Nanobody design against a Ferrovum YhbY family protein

The starting design was a nanobody (VHH) that lay across helices and adjoining loops of the YhbY family RNA-binding protein from Ferrovum. Nothing was assayed: all structures and effects on binding are computed predictions.

Target sequence: MVPVVVPPLKLPEMGATLELTVAERVRLRQEAHRLNPVVLMGQSGMTEALLLEIERALRAHGLIKVKASGVDTVEARSALANILTQRLSAASVQQIGKILVLYRPR

Starting design: EVKLVESGGGLVQPGGSLRLSCAASGFTISNYVSGWYRQTPGKQRDLVADILTDGNTGYGDSVKGRFTISRDNTKNTVYLQMNSLKPEDTAVYYCAALRVISSSSAYWGQGTQVTVSS

In silico complex, binder last:
């Protein structure tokens, strides 16, 4: 459990998803290739705790992989990516199986 | 048999209030991430507010402090209380519900017009 030594992490204000140029998307896909997932999505669904975990990862790394093991269809993973990118003002770079690749500039 | 029905839109003066309702049938709304989007002609739908399965709420910057989303699980209904309305809030408001576990479902209502005259 993370100690409460600093002010609680606040989620960003909701807005439109981050738009990427074609060149940015290609570069980010290449960079993501060698990354391991840093967020593992459990069975609890879409919760504030999940948003905060992803927010921390985006602040630390900018480009991350989220493993959505309990999300069984491409349609469900796309819906998840849409919620995450809208809530966190991030971009969805790609989806590889059950891996969502998300980006927000640090 | 699955549907979302919006109601409560209308014409209102600046500074006024409206309460939108989104009644869900054919599924349990609390198992979904639900929310309100709005659209003006020629633009994409903008997220106004949403509510997560655990009840966490989120608001777009332009409506924060003025709008309140809530969910009544016993009535299977999501509400948007809109206060201090401005002309720029004029839009068609859509209710949406998304389920990301077990099976992907995305449901949209038909929309309800909100017009704030100035």
């Amino acid at each position: 459990m993370v100690p409460v030594v600093v002010p609680p992490l606040k989620l960003p204000e909701m807005g439109a998803t981050l738009e990427l140029t074609v060149a940015e998307r290609v570069r980010l896909r290449q960079e993501a290739h060698r990354l391991n997932p840093v967020v593992l999505m459990g069975q609890s669904g879409m919760t504030e705790a999940l948003l905060l975990e992803i927010e921390r990862a985006l602040r630390a790394h900018g480009l991350i992989k989220v493993k959505a093991s309990g999300v069984d269809t491409v349609e469900a993973r796309s819906a998840l990516a849409n919620i995450l990118t809208q809530r966190l003002s991030a971009a969805s770079v790609q989806q590889i199986g059950k891996i969502l690749v998300l980006y927000r500039p640090r | 048999e699955v549907k979302l029905v919006e109601s409560g839109g209308g014409l209102v003066q600046p500074g006024g209030s409206l309460r939108l309702s989104c009644a869900a049938s054919g599924f349990t709304i609390s198992n979904y991430v639900s929310g309100w989007y709005r659209q003006t002609p020629g633009k994409q739908r903008d997220l106004v507010a949403d509510i997560l399965t655990d009840g966490n709420t989120g608001y777009g910057d332009s409506v924060k402090g003025r709008f309140t989303i809530s969910r009544d699980n016993t009535k299977n209904t999501v509400y948007l209380q809109m206060n201090s309305l401005k002309p720029e809030d004029t839009a068609v408001y859509y209710c949406a519900a998304l389920r990301v576990i077990s099976s992907s479902s995305a449901y949209w209502g038909q929309g309800t017009q909100v017009t704030v005259s100035s």

Residues are numbered sequentially along each chain, not by an antibody scheme. In CDR2, L52 rested against target M46, T47, L51 and R87, while D50 formed a salt bridge with that arginine. V33 of CDR1 met target M46 and I83, and framework L47 met target M14 and Q86. CDR3 reached along the target helix from E75 to I83.

The first round, S103G in CDR3, was predicted to be beneficial. The serine had no stable contact, and the glycine only grazed target G70 and D72. Elsewhere, binder T53 gained a backbone hydrogen bond with target M46, and binder L98 and V100 reached target A76 and G45, respectively, although binder S104 lost its packing against A76. Glycine may have let the loop settle differently. S103G entered the parent sequence.

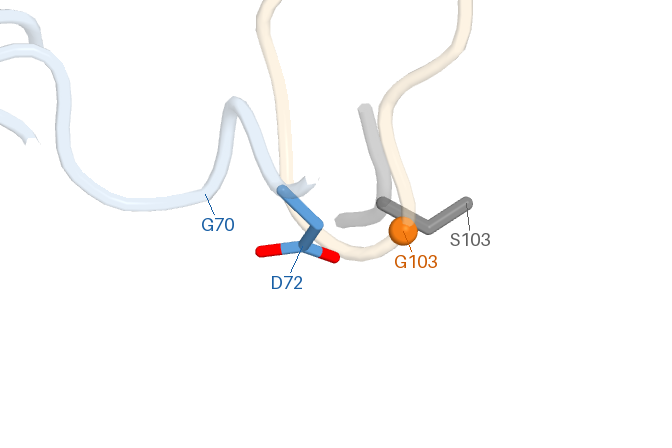
S103G near target G70 and D72, with the old binder laid onto the new pose, the old side chain in gray, the new residue in orange and target residues in blue. Here and below, any dashes link polar atoms that lie close in one sampled model; the text counts only contacts that most of the models share.

Next, S105N in CDR3 was predicted to be neutral. Both side chains only brushed target A76, so the larger amide apparently found nothing more to engage. The parent sequence kept serine.

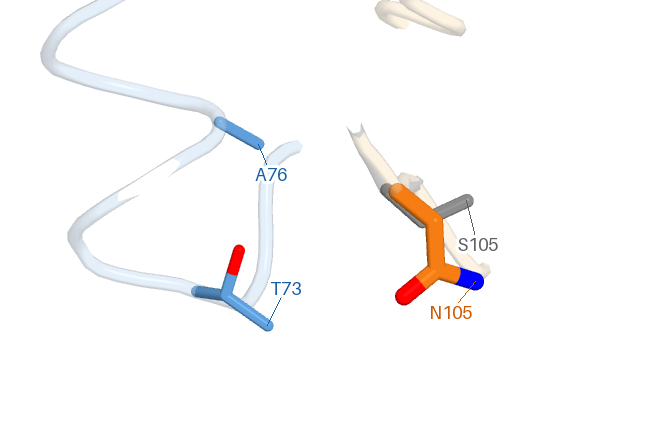
S105N beside target T73 and A76.

I101E, also in CDR3, left the prediction about level and was not kept. Isoleucine had leaned on target Q43, whereas glutamate lay against neighboring G45. Tolerance of a charge suggested a partly exposed position.

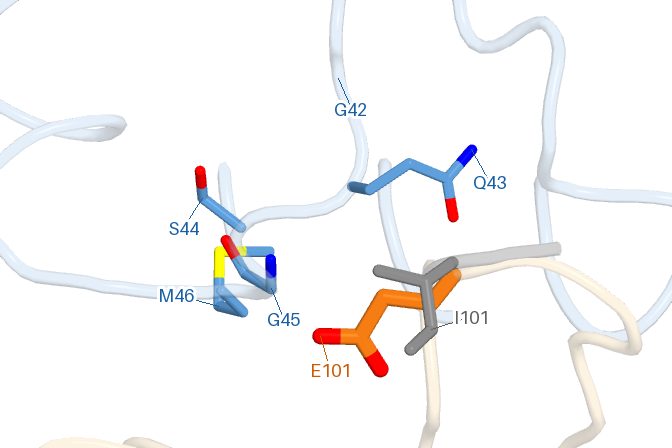
I101E beside the target loop from G42 to M46.

In CDR1, N31E brought neither a predicted gain nor a loss. Neither residue made a lasting contact with the target, which probably explained the indifference. Asparagine stayed.

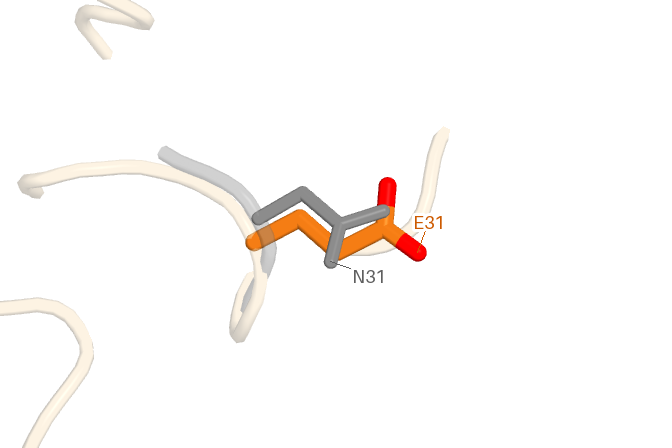
N31E, with no target residue near enough to be drawn.

Round five introduced A106L in CDR3 and gave a large predicted gain. Alanine had touched target E75 and A76; leucine kept both and extended to A79, a helical turn further on. The longer nonpolar side chain plausibly covered more of the helix face. Binder V100 also gained target V71, binder T57 gained a backbone hydrogen bond to target R87, and binder L47 exchanged target M14 for I83, which binder V33 released. The benefit may therefore have been partly indirect. A106L joined S103G in the parent sequence.

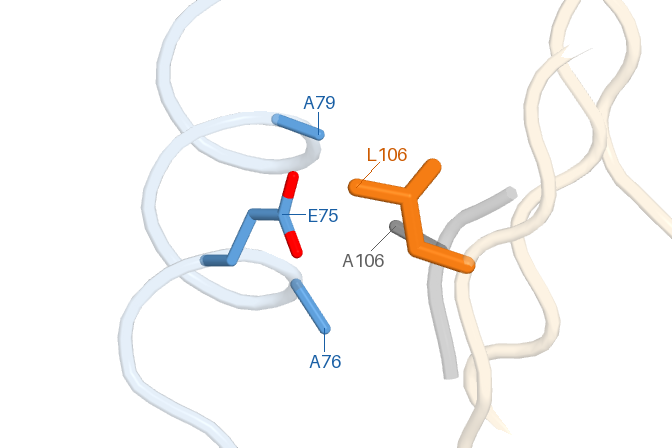
A106L beside target E75, A76 and A79.

I101A was predicted to be neutral against this new parent and was not adopted. Isoleucine's contact with target Q43 dwindled to a glancing approach to Q43 and G70. Together with the glutamate result, this implied that the side chain contributed little.

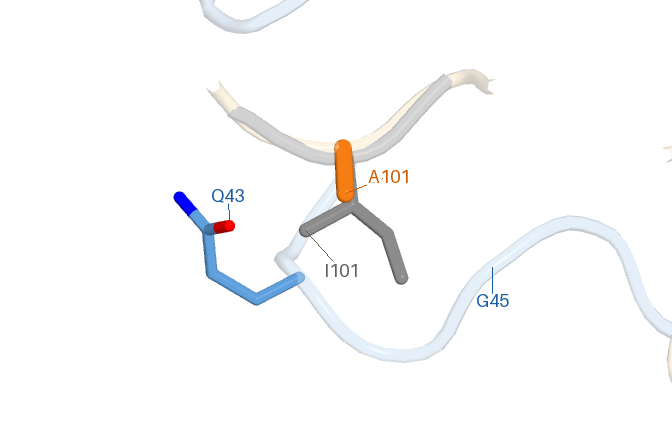
I101A near target Q43 and G45.

L98V in CDR3 came out behind in the prediction. Leucine had spanned target A76, A79 and L80, but the shorter valine missed A79. Binder V100 also lost target V71, and binder W108 lost a hydrogen bond to target E75, though binder V33 regained target I83. Leucine's reach seemed to help seat the loop on the helix, and it was retained.

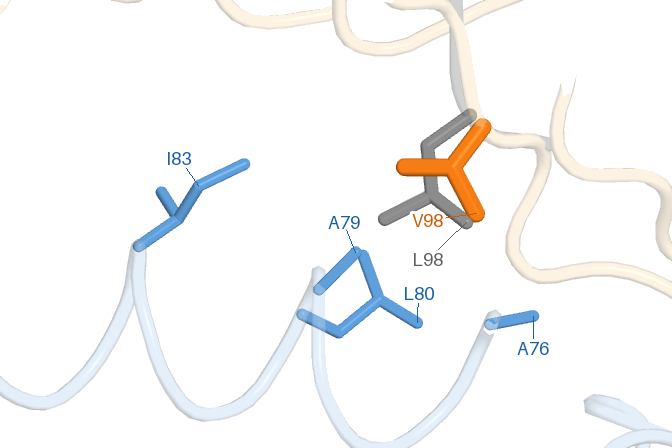
L98V facing target A76, A79, L80 and I83.

With T53V in CDR2, predicted binding was essentially unchanged. Valine gave up the hydrogen bond from the threonine hydroxyl to the backbone of target M46, but the bond between the two backbones survived and may have been the more important one. Threonine remained.

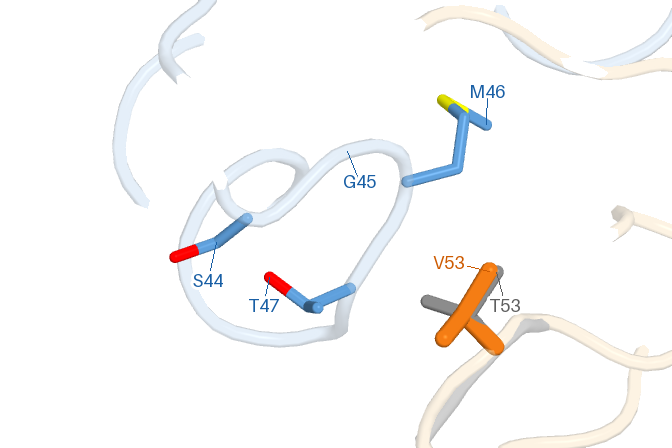
T53V alongside target S44, G45, M46 and T47.

N56L, in the same loop, made a poorer predicted binder and was dropped. Leucine preserved the packing against target E48 and the backbone hydrogen bond to target R87, but could not replace the amide's hydrogen bond to that arginine. Binder L47 regained target M14. The likeliest cost was the loss of a polar partner for the arginine.

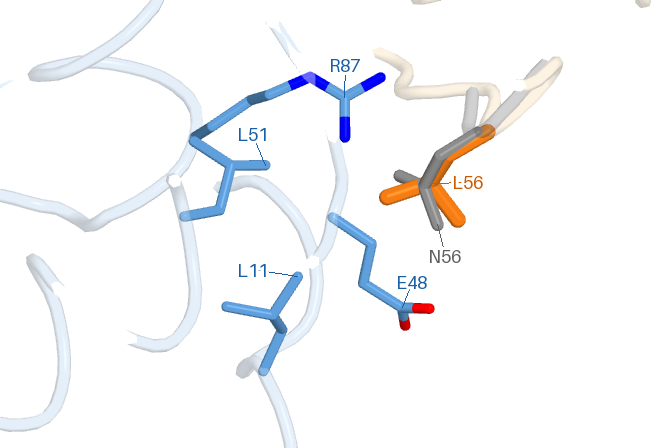
N56L among target L11, E48, L51 and R87.

Round ten, L52D in CDR2, was predicted to be strongly deleterious. Aspartate formed a salt bridge with target R87 but abandoned leucine's contacts with target M46, T47 and L51. Binder T53 lost its hydrogen bonds to target M46, and binder D54 lost its packing against target T47. A new charge pair apparently could not repay the loss of nonpolar packing that also steadied the neighboring residues. The parent sequence kept leucine.

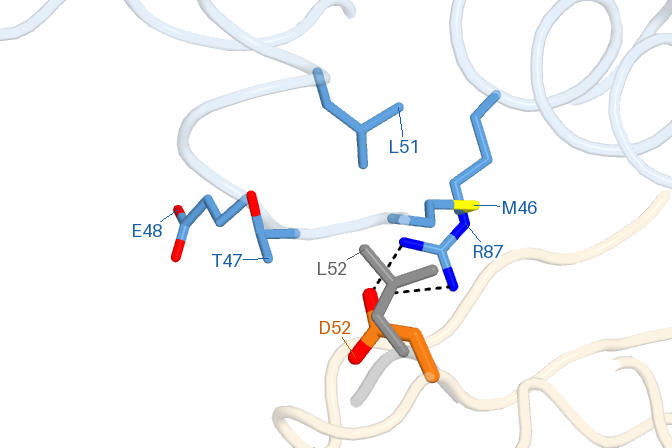
L52D among target M46, T47, E48, L51 and R87.

D54S in CDR2 came out about even in the prediction and was not carried forward. Aspartate had touched target T47 and bonded to the backbone of E48; serine hydrogen-bonded to E48 instead. Contacts shifted elsewhere too: binder L52 lost target T47 and L51, while binder D50 gained target I83 and binder I101 gained target S44. The contacts did not make clear why these changes balanced.

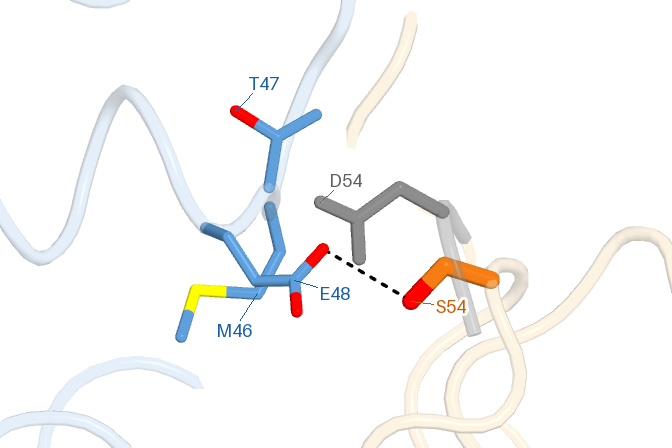
D54S next to target M46, T47 and E48.

D50W in CDR2 produced a large predicted loss. Tryptophan touched target M14, I83, Q86 and R87, but the salt bridge to R87 was gone. That arginine also lost its packing with binder L52 and its bond to the backbone of binder N56, and the backbones of binder T53 and target M46 lost their bond. Missing charge, added bulk or both could have unsettled CDR2. Aspartate stayed.

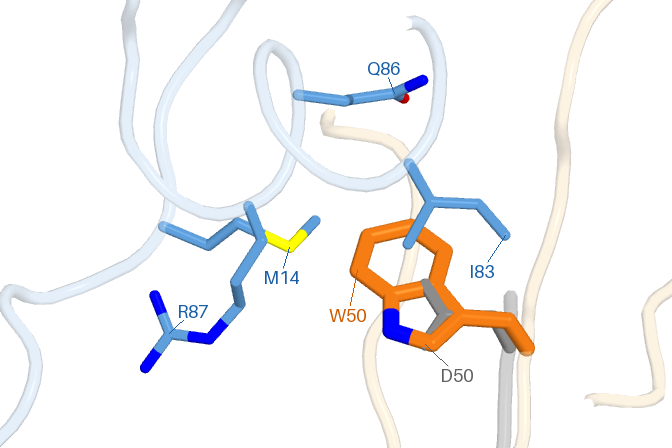
D50W among target M14, I83, Q86 and R87.

S104L in CDR3 came out far behind in the prediction and was discarded. In the parent sequence, serine hydrogen-bonded to the backbone of target G70 and D72 and nestled against V71. Leucine held no stable contact at all. This target loop seemed to call for a small polar group able to pair with its backbone.

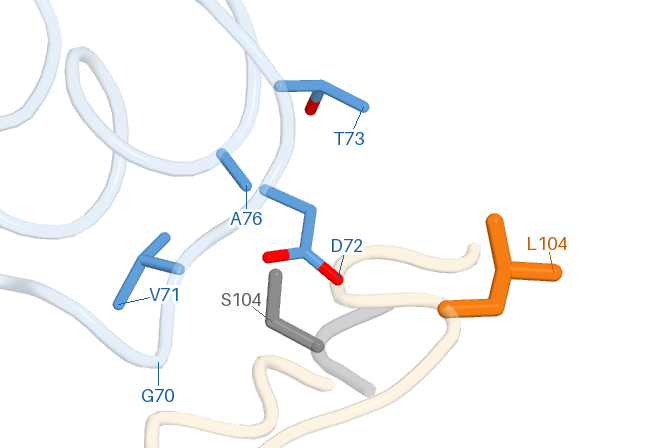
S104L beside target G70, V71, D72, T73 and A76.

L106F was predicted to be neutral. Phenylalanine met the same target residues as leucine: E75, A76 and A79. Both reached A79 where alanine had not, suggesting that reach mattered and further bulk added little. Leucine was retained.

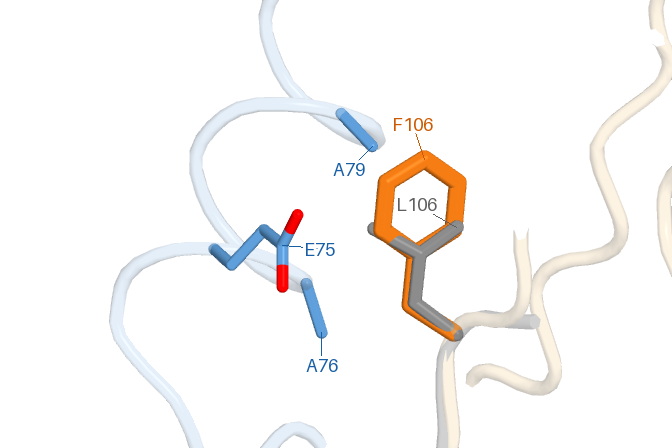
L106F beside target E75, A76 and A79.

T57V in CDR2 made no appreciable difference to predicted binding and was not kept. The hydrogen bond to target R87 persisted, as expected for a bond made by the binder's backbone.

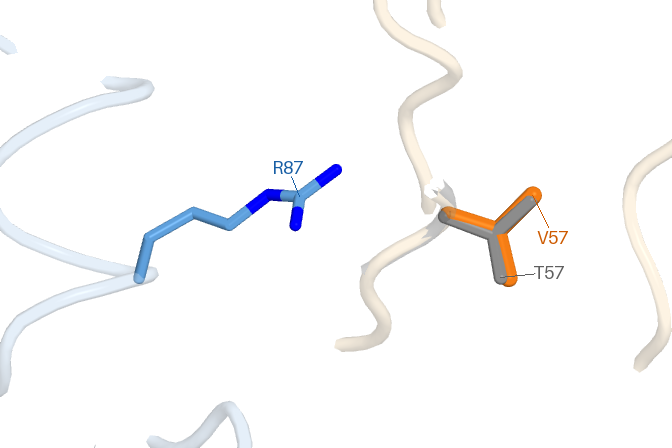
T57V near target R87.

G58W in CDR2 finished level with the parent sequence in the prediction. Glycine had only skimmed target R87, whereas tryptophan lay against both Q86 and R87. However, the backbone hydrogen bonds from binder L47 to target Q86 and from binder T57 to target R87 disappeared, perhaps cancelling the added packing. Glycine remained.

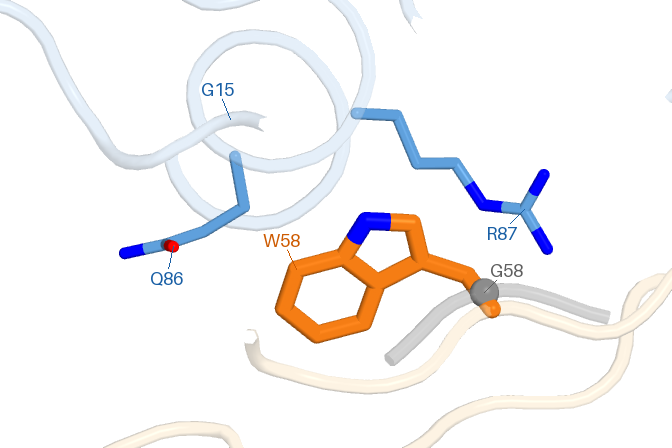
G58W near target G15, Q86 and R87.

The best design overall carried S103G and A106L. It was a far better predicted binder than the starting design, and its interface was modelled with confidence.

Final design: EVKLVESGGGLVQPGGSLRLSCAASGFTISNYVSGWYRQTPGKQRDLVADILTDGNTGYGDSVKGRFTISRDNTKNTVYLQMNSLKPEDTAVYYCAALRVISGSSLYWGQGTQVTVSS

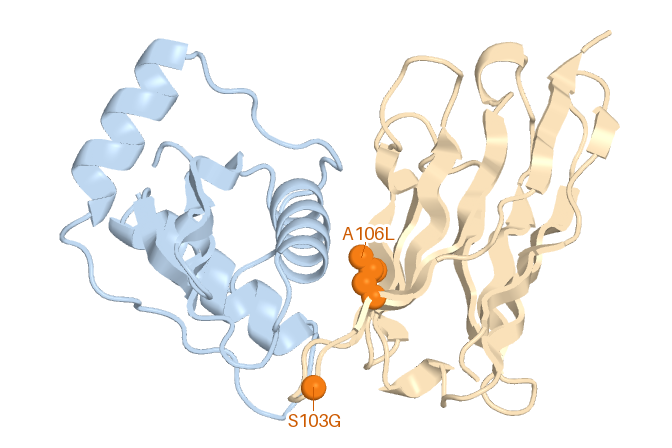
The final complex, with the target in pale blue, the binder in pale orange and the mutations S103G and A106L as orange spheres.

For this target, the predictions favor a CDR3 that covers the helix around A76, A79 and L80 with nonpolar side chains of sufficient reach: leucine over valine at binder position 98, and leucine or phenylalanine over alanine at 106. Beside the target's G70 to D72 loop, they favor glycine at binder position 103 and a small hydrogen-bonding serine at 104. In CDR2, they favor giving target R87 polar partners, aspartate at 50 and asparagine at 56, while leucine at 52 covers target M46, T47 and L51.

Binder positions 31, 53, 54, 57, 58, 101 and 105 tolerated the mutations tried, without predicted gain. The predictions argue against shortening binder L98, putting an acidic side chain at 52, or replacing the polar groups at 50, 56 and 104 with hydrophobic ones, even when the replacement touches more of the target.